Biochemist: What surface does this nanobody cover on its target, a DUF695 domain-containing protein from Chitinophagaceae?

The target sequence is MNLDKYAFNADQEHKHFTFESIGPKGVIKKAVRYDTMPFLSTLNGTPVVNIAFGDWNEEDGLIDDTTVSNNKDKDKILATVASTIIAYVKRNGGLLPVHAIGRTPAKTRLYQMGINAHLPEIEKLFSVYGYKEKNWMPFRSGINYEAFLGIIK

The starting nanobody is QVQLQQSGGGLVQAGGSLRLSCAASGRPSSIISIGWFRQAPGKEREFVGGINLYDGSTTYADSVRGRFTISRDDAKATVYLQMNSLKPEDTAVYYCATLHSYIDLRNEERYDIWGQGTQVTVSS

The predicted pose of the binder on its target:
């Protein structure tokens, strides 16, 4: 994948990534964090990892994932987030499903736009699923989902 | 599928306390929130409160705010409803349910898996 993207910093475990979005609104600090979802079912033994992405406040250590800032760099940001997924998988192993859900409808739409725009490349690495009407189903362009799940092939 | 096993409940005098448990088990499922609902005889089921399992934030119906508290034990995959200062009007069957969303915790129709229900009876 040869996409224009931001450089990012990663913590030692490659579970917390930061970068800076640069554009008309100035410099906006961003973070991507990977955490195991709560209430892991032990019956099948497979934990799921959640992606949280948004504006980063270094002073309080919080990600604001409720807003969508617009530095006119949406594709570059999404390519950067995709690169953090690769780095995470490389450091932590590729066996765990990766989950994403927007905390607002706007954030969910942003995630879906990124998946739609890059679906052929994403599907080389992941089986992609969307959540709709209480069901996980294979991701299809043109259907609005509430959440997303990627499983490394 | 995820299954929800409810426990706790029973008979208590007004002013008393009870703690309900909702334990998740079964196949892997990505649960974002747990909601509590109740249904009194002859009434429609109503929202009591809910918890977002990622950040621990809680939401309560006005009728129980300040008296009920939702907490969780991630190691046991269990959510609790602590009910204090109970009133006869709190008498109902209480249900917990799963929600795959951060938002719309009050919207009963969006909940997927429901517990079996537990009776709470508050005597005057």
């Amino acid at each position: 994948m040869n996409l224009d993207k931001y450089a990012f910093n990663a913590d030692q475990e490659h579970k917390h990534f930061t970068f800076e979005s640069i554009g008309p609104k100035g410099v906006i600090k961003k973070a991507v964090r990977y955490d195991t979802m709560p209430f892991l079912s032990t019956l099948n033994g497979t934990p799921v990892v959640n992606i949280a992405f948004g504006d980063w406040n270094e002073e309080d250590g919080l990600i604001d994932d409720t807003t969508v800032s617009n530095n006119k760099d949406k594709d570059k940001i999404l390519a950067t987030v995709a690169s953090t997924i690769i780095a995470y998988v490389k450091r932590n192993g590729g066996l765990l499903p990766v989950h994403a859900i927007g905390r607002t409808p706007a954030k969910t739409r942003l995630y879906q736009m990124g998946i739609n725009a890059h679906l052929p490349e994403i599907e080389k690495l992941f089986s992609v699923y969307g959540y709709k009407e209480k069901n996980w189903m294979p991701f299809r362009s043109g259907i609005n989902y509430e959440a997303f799940l990627g499983i490394i092939k | 599928q995820v299954q929800l096993q409810q426990s706790g409940g029973g008979l208590v005098q007004a002013g008393g306390s009870l703690r309900l448990s909702c334990a998740a088990s079964g196949r892997p499922s990505s649960i974002i929130s747990i909601g509590w609902f109740r249904q009194a005889p002859g009434k429609e089921r109503e929202f009591v409160g809910g918890i977002n399992l990622y950040d621990g934030s809680t939401t309560y119906a006005d009728s129980v705010r300040g008296r009920f508290t939702i907490s969780r034990d991630d190691a046991k995959a269990t959510v609790y409803l602590q009910m204090n200062s109970l009133k006869p009007e709190d008498t109902a069957v209480y249900y917990c349910a799963t929600l795959h969303s951060y938002i719309d915790l009050r919207n009963e129709e969006r909940y997927d898996i429901w517990g079996q229900g537990t009776q709470v009876t508050v005597s005057s």

Structural biologist: It covers strands bearing target H99, Y131 and W136, and loops around target F39, R103 and K134. Numbering is sequential along each chain, without an antibody scheme. All structures and binding effects here come from computation rather than measurement.

Biochemist: Each step mutates the best design so far, the parent. What does L53F/R110S do?

Structural biologist: In CDR2, L53 rests on target F39; in CDR3, R110 forms a salt bridge with target E146. Predicted affinity decreases. No reliable pose emerges, but serine cannot preserve that charge pair, which may contribute.

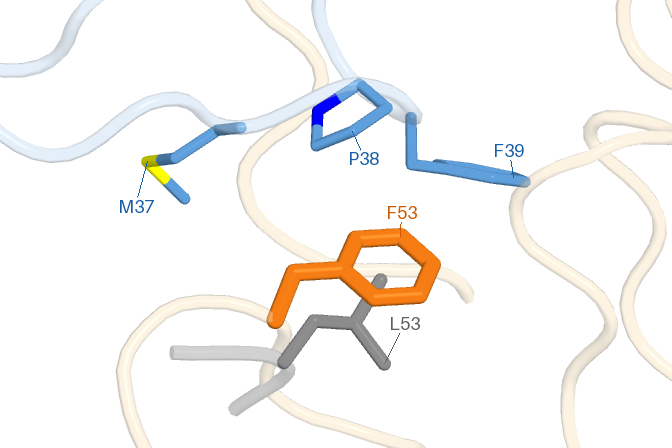
L53F beside target M37, P38 and F39, with the old side chain gray, the new one orange and target residues blue. In every panel, a dashed line is a polar contact in that particular model; only those that persist from model to model count as bonds in the text.

Biochemist: And R27V/L53Y?

Structural biologist: R27, in CDR1, grazes target S41, L43 and N44, while L53 meets target F39. The calculation disfavors the pair, leaving its placement uncertain. Perhaps an aromatic ring at 53 crowds F39.

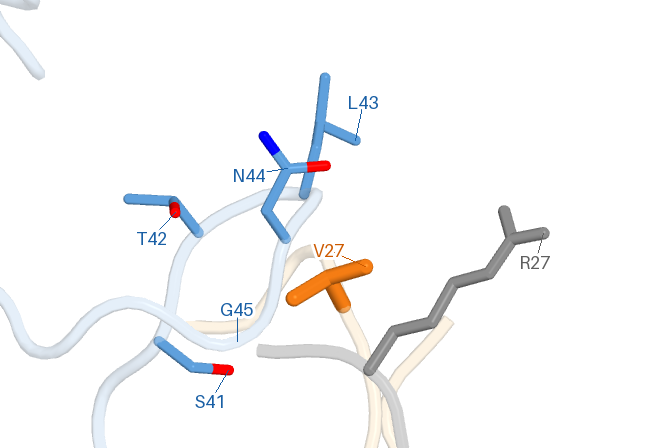
R27V beside the target loop from S41 to G45.

Biochemist: What about H100Y/Y111E in CDR3?

Structural biologist: H100 hydrogen-bonds to target H99 and lies against Y131 and W136; Y111's backbone bonds to target K134. Predicted affinity drops, with no dependable structure. Tyrosine may not reproduce histidine's hydrogen-bond geometry.

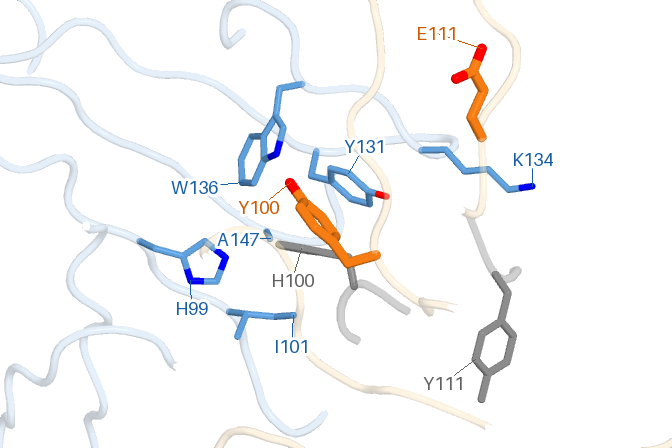
H100Y/Y111E overlaid on the parent's pose, near target H99, Y131, K134 and W136.

Biochemist: How does I32Y/D112E fare?

Structural biologist: CDR1's I32 contacts target I101, and CDR3's D112 contacts target K134. This variant is disfavored. Its contacts are unresolved, though tyrosine could be too bulky for isoleucine's place.

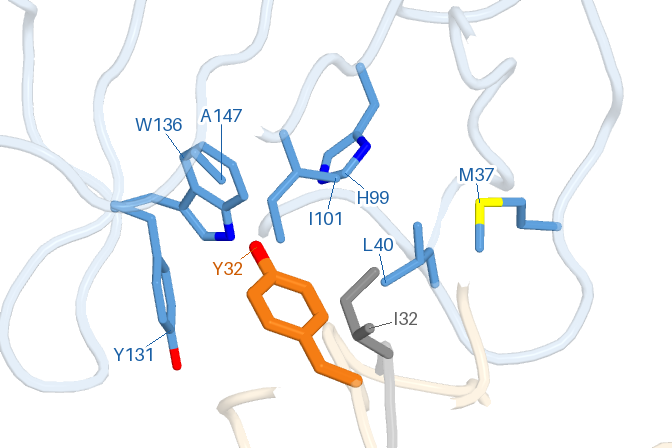
I32Y among target M37, H99, I101 and W136.

Biochemist: And S30D/I32L/Y102F?

Structural biologist: S30 skims target M37, H99 and W136, I32 meets target I101, and Y102 lies along target I101 to R103. Computed affinity decreases, and the pose is unclear. Placing a charge near hydrophobic side chains might be costly.

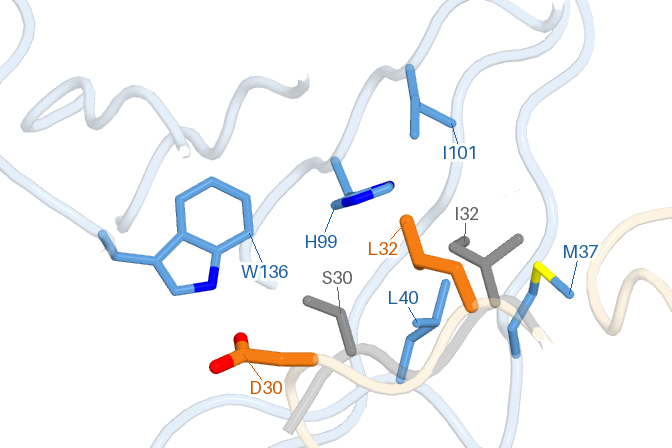
S30D/I32L near target M37, H99, I101 and W136.

Biochemist: What happens with R27G/I32Q?

Structural biologist: R27 lightly touches the target loop around L43, and I32 sits on target I101. The calculation disfavors this too, without settling on a pose. Polar glutamine plausibly suits that hydrophobic contact poorly.

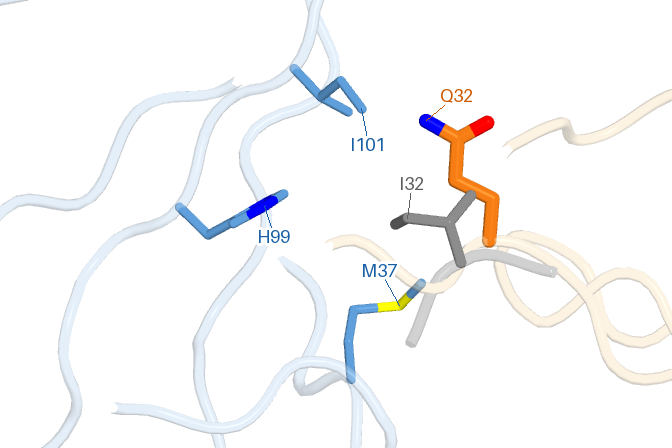
I32Q beside target M37, H99 and I101.

Biochemist: What about S30L/I103F?

Structural biologist: Both make only glancing contact, S30 with target M37, H99 and W136, and I103 with target R103. Predicted affinity increases, making this the parent. L30 nestles among target S41, V48, H99, W136 and L149, while F103 covers target R103, T104 and P105. Binder R27 gains a hydrogen bond to target N44. Larger nonpolar side chains probably fill spare space, though neither mutation can be credited alone.

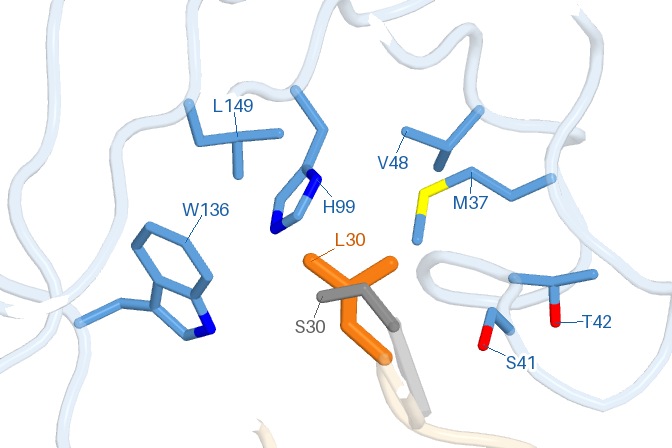
S30L among target S41, V48, H99, W136 and L149.

Biochemist: And D55Y/F103L?

Structural biologist: CDR2's D55 forms a salt bridge with target R103, and F103 spans target R103 to P105. Predicted affinity is essentially unchanged, so the parent stays. Y55 hydrogen-bonds to target D65 and leans on R103; L103 retains target T104 and P105. The new contacts may offset those lost.

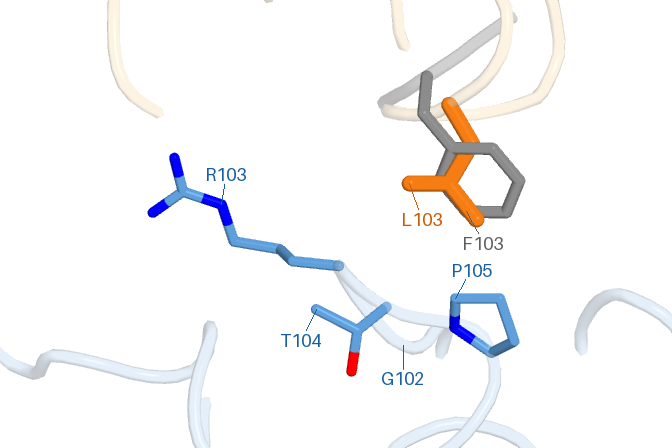
F103L beside target R103, T104 and P105.

Biochemist: How about S29L/Y54R/D112S?

Structural biologist: Y54 hydrogen-bonds to target D35 and rests on P38 and N50. S29 brushes target L40 to T42, and D112 now only grazes target K134. The calculation favors the trio, which carries forward. R54 keeps target P38 and N50, while L29 and S112 make marginal contact. These contacts don't explain the gain.

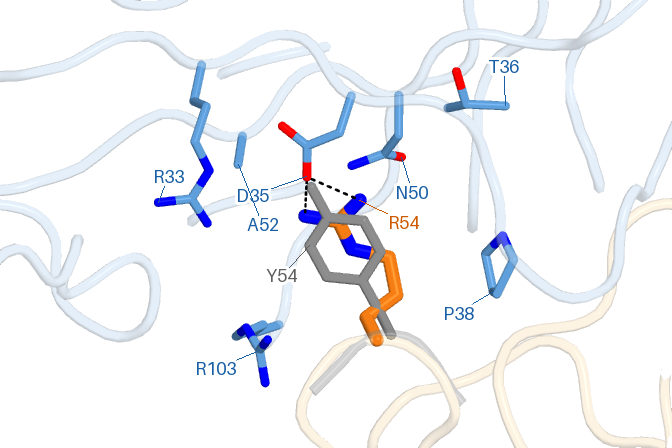
Y54R near target D35, P38 and N50.

Biochemist: What does L29S/Y111K do?

Structural biologist: L29 just reaches target S41 and W136; Y111's backbone bonds to target K134. Predicted affinity decreases sharply, with no trustworthy pose. Earlier parents tolerate S29, so suspicion falls on placing lysine near target K134.

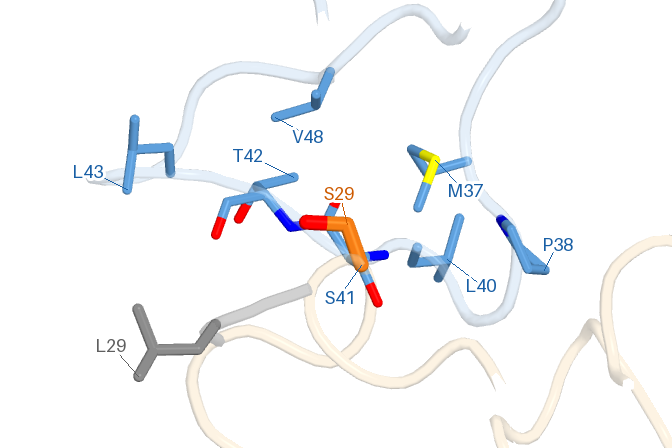
L29S overlaid on the parent's pose, near target L40, S41 and T42.

Biochemist: And P28N/Y111V?

Structural biologist: CDR1's P28 lies against target T42, and Y111 holds target K134 through its backbone. The pair is strongly disfavored and cannot be placed reliably. Tyrosine's ring may help shape CDR3.

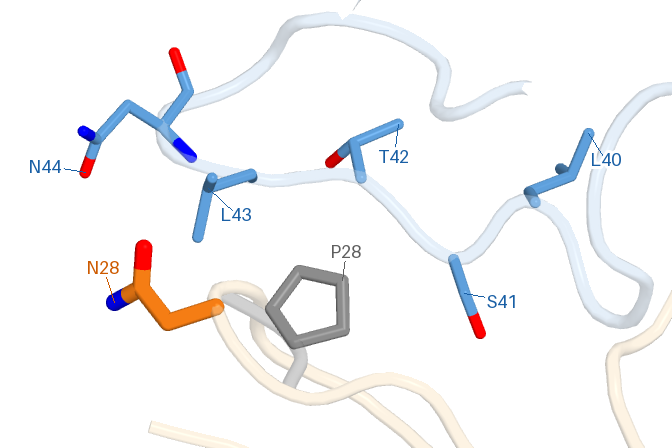
P28N overlaid on the parent's pose, beside target T42, L43 and N44.

Biochemist: What about L53M/R54Y?

Structural biologist: L53 contacts target P38 and F39, and R54 contacts target P38 and N50. Modelled affinity decreases. Y54 regains the bond to target D35, and framework A77 reaches target L40. However, M53 loses P38, Y54 loses N50, and binder P28 leaves target T42. That lost packing may outweigh the gains.

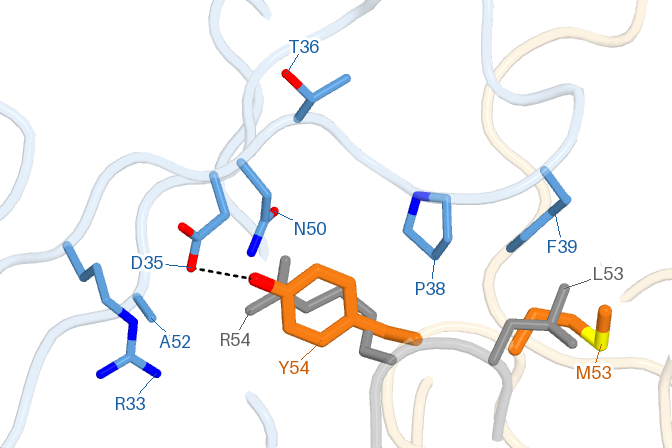
L53M/R54Y near target D35, P38, F39 and N50.

Biochemist: How does Y102I/E109P fare?

Structural biologist: Y102 lines target I101 to R103, and E109's backbone bonds to target K134. There is a large decrease in predicted affinity. P109 keeps that bond, but I102 scarcely reaches its neighbors, and binder I32 loses target I101. Looser packing or strain from proline could be responsible.

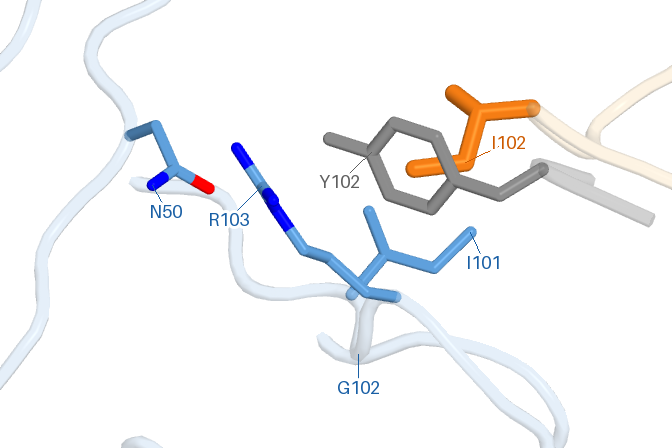
Y102I beside target I101, G102 and R103.

Biochemist: And Y102F/Y111P?

Structural biologist: Y102 covers that same target stretch, and Y111 makes its backbone bond to target K134. The calculation strongly disfavors this, offering no clear pose. Proline restricts the backbone and lacks an amide hydrogen, so it might disrupt that bond.

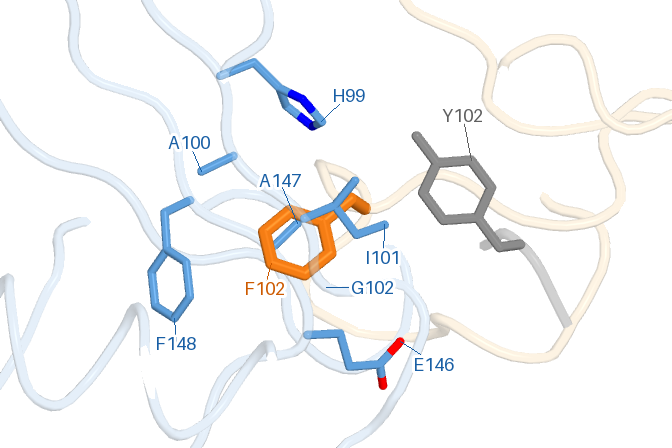
Y102F overlaid on the parent's pose, near target H99, I101 and G102.

Biochemist: What happens with L30I/H100Y?

Structural biologist: Both residues press on target H99 and W136, with H100 also hydrogen-bonding to H99. Predicted affinity falls steeply, and the geometry is uncertain. Both variants containing H100Y are disfavored, hinting that this site suits the smaller histidine.

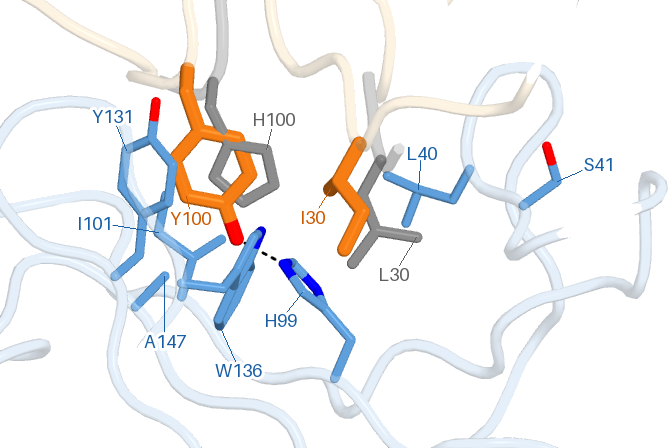
L30I/H100Y near target H99, Y131 and W136.

Biochemist: And L30I/Y102W/R110Q?

Structural biologist: L30 touches target V48, H99 and W136, Y102 lines target I101 to R103, and R110 pairs with target E146. The combination is heavily disfavored. I30 now meets target L40, W136 and L149, and W102 reaches target M37. Q110 loses the salt bridge, and binder H100 loses its packing against target H99. A new bridge from binder R54 to target D65 apparently cannot compensate.

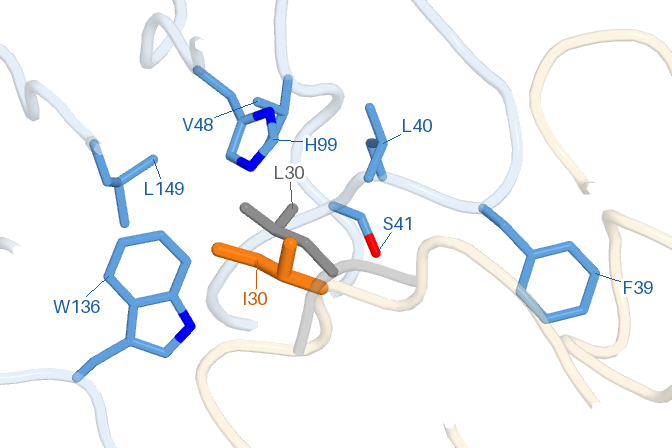
L30I among target L40, V48, H99, W136 and L149.

Biochemist: What about P28T/Y102L?

Structural biologist: P28 sits on target T42, and Y102 on target I101 to R103. Predicted affinity increases, and both mutations are kept. T28 contacts target L43 and hydrogen-bonds to N44's side chain and backbone, while L102 retains target I101 and R103. Binder R27 and L29 gain backbone bonds with target N44 and T42, respectively, and binder I34 reaches target F39. Replacing proline may let CDR1 align with this loop, though its effect isn't isolated.

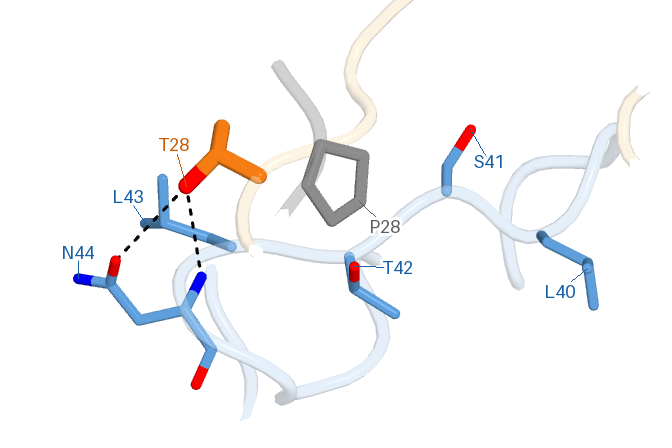
P28T beside target T42, L43 and N44.

Biochemist: Which design is best overall?

Structural biologist: That one, carrying P28T/S29L/S30L/Y54R/Y102L/I103F/D112S. Its modelled interface is confident, and its predicted affinity is far above the starting design's.

Its sequence is QVQLQQSGGGLVQAGGSLRLSCAASGRTLLIISIGWFRQAPGKEREFVGGINLRDGSTTYADSVRGRFTISRDDAKATVYLQMNSLKPEDTAVYYCATLHSLFDLRNEERYSIWGQGTQVTVSS

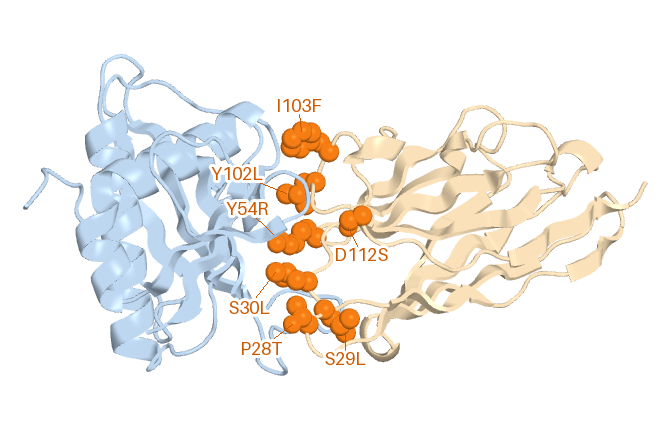
The whole final complex, target pale blue and binder pale orange, with side chains that differ from the start as orange spheres.

Biochemist: So what does this target want from a binder?

Structural biologist: The predictions favor hydrophobic packing bordered by hydrogen bonds. Binder L30 fills the patch around target V48 and W136, beside binder H100, which bonds to target H99. Binder I31, I34, L53 and framework A77 and V79 surround target F39 with aliphatic groups. Binder I32 and L102 cover target I101, and a large nonpolar residue at binder position 103 covers target T104 and P105.

On the polar side, the favored design uses T28 and its neighboring backbone to grip target T42 to G45, and R54 to bond with target N50. Binder R110 pairs with target E146, flanked by backbone bonds to target K134. Binder D55's salt bridge looks replaceable.

The calculation disfavors variants that replace binder I32, L53, H100, R110 or Y111, or put aspartate or isoleucine at 30. At binder position 102, leucine appears in a favored variant, whereas isoleucine, phenylalanine and tryptophan appear only in disfavored ones. Every step combines mutations, so these individual preferences remain inferences.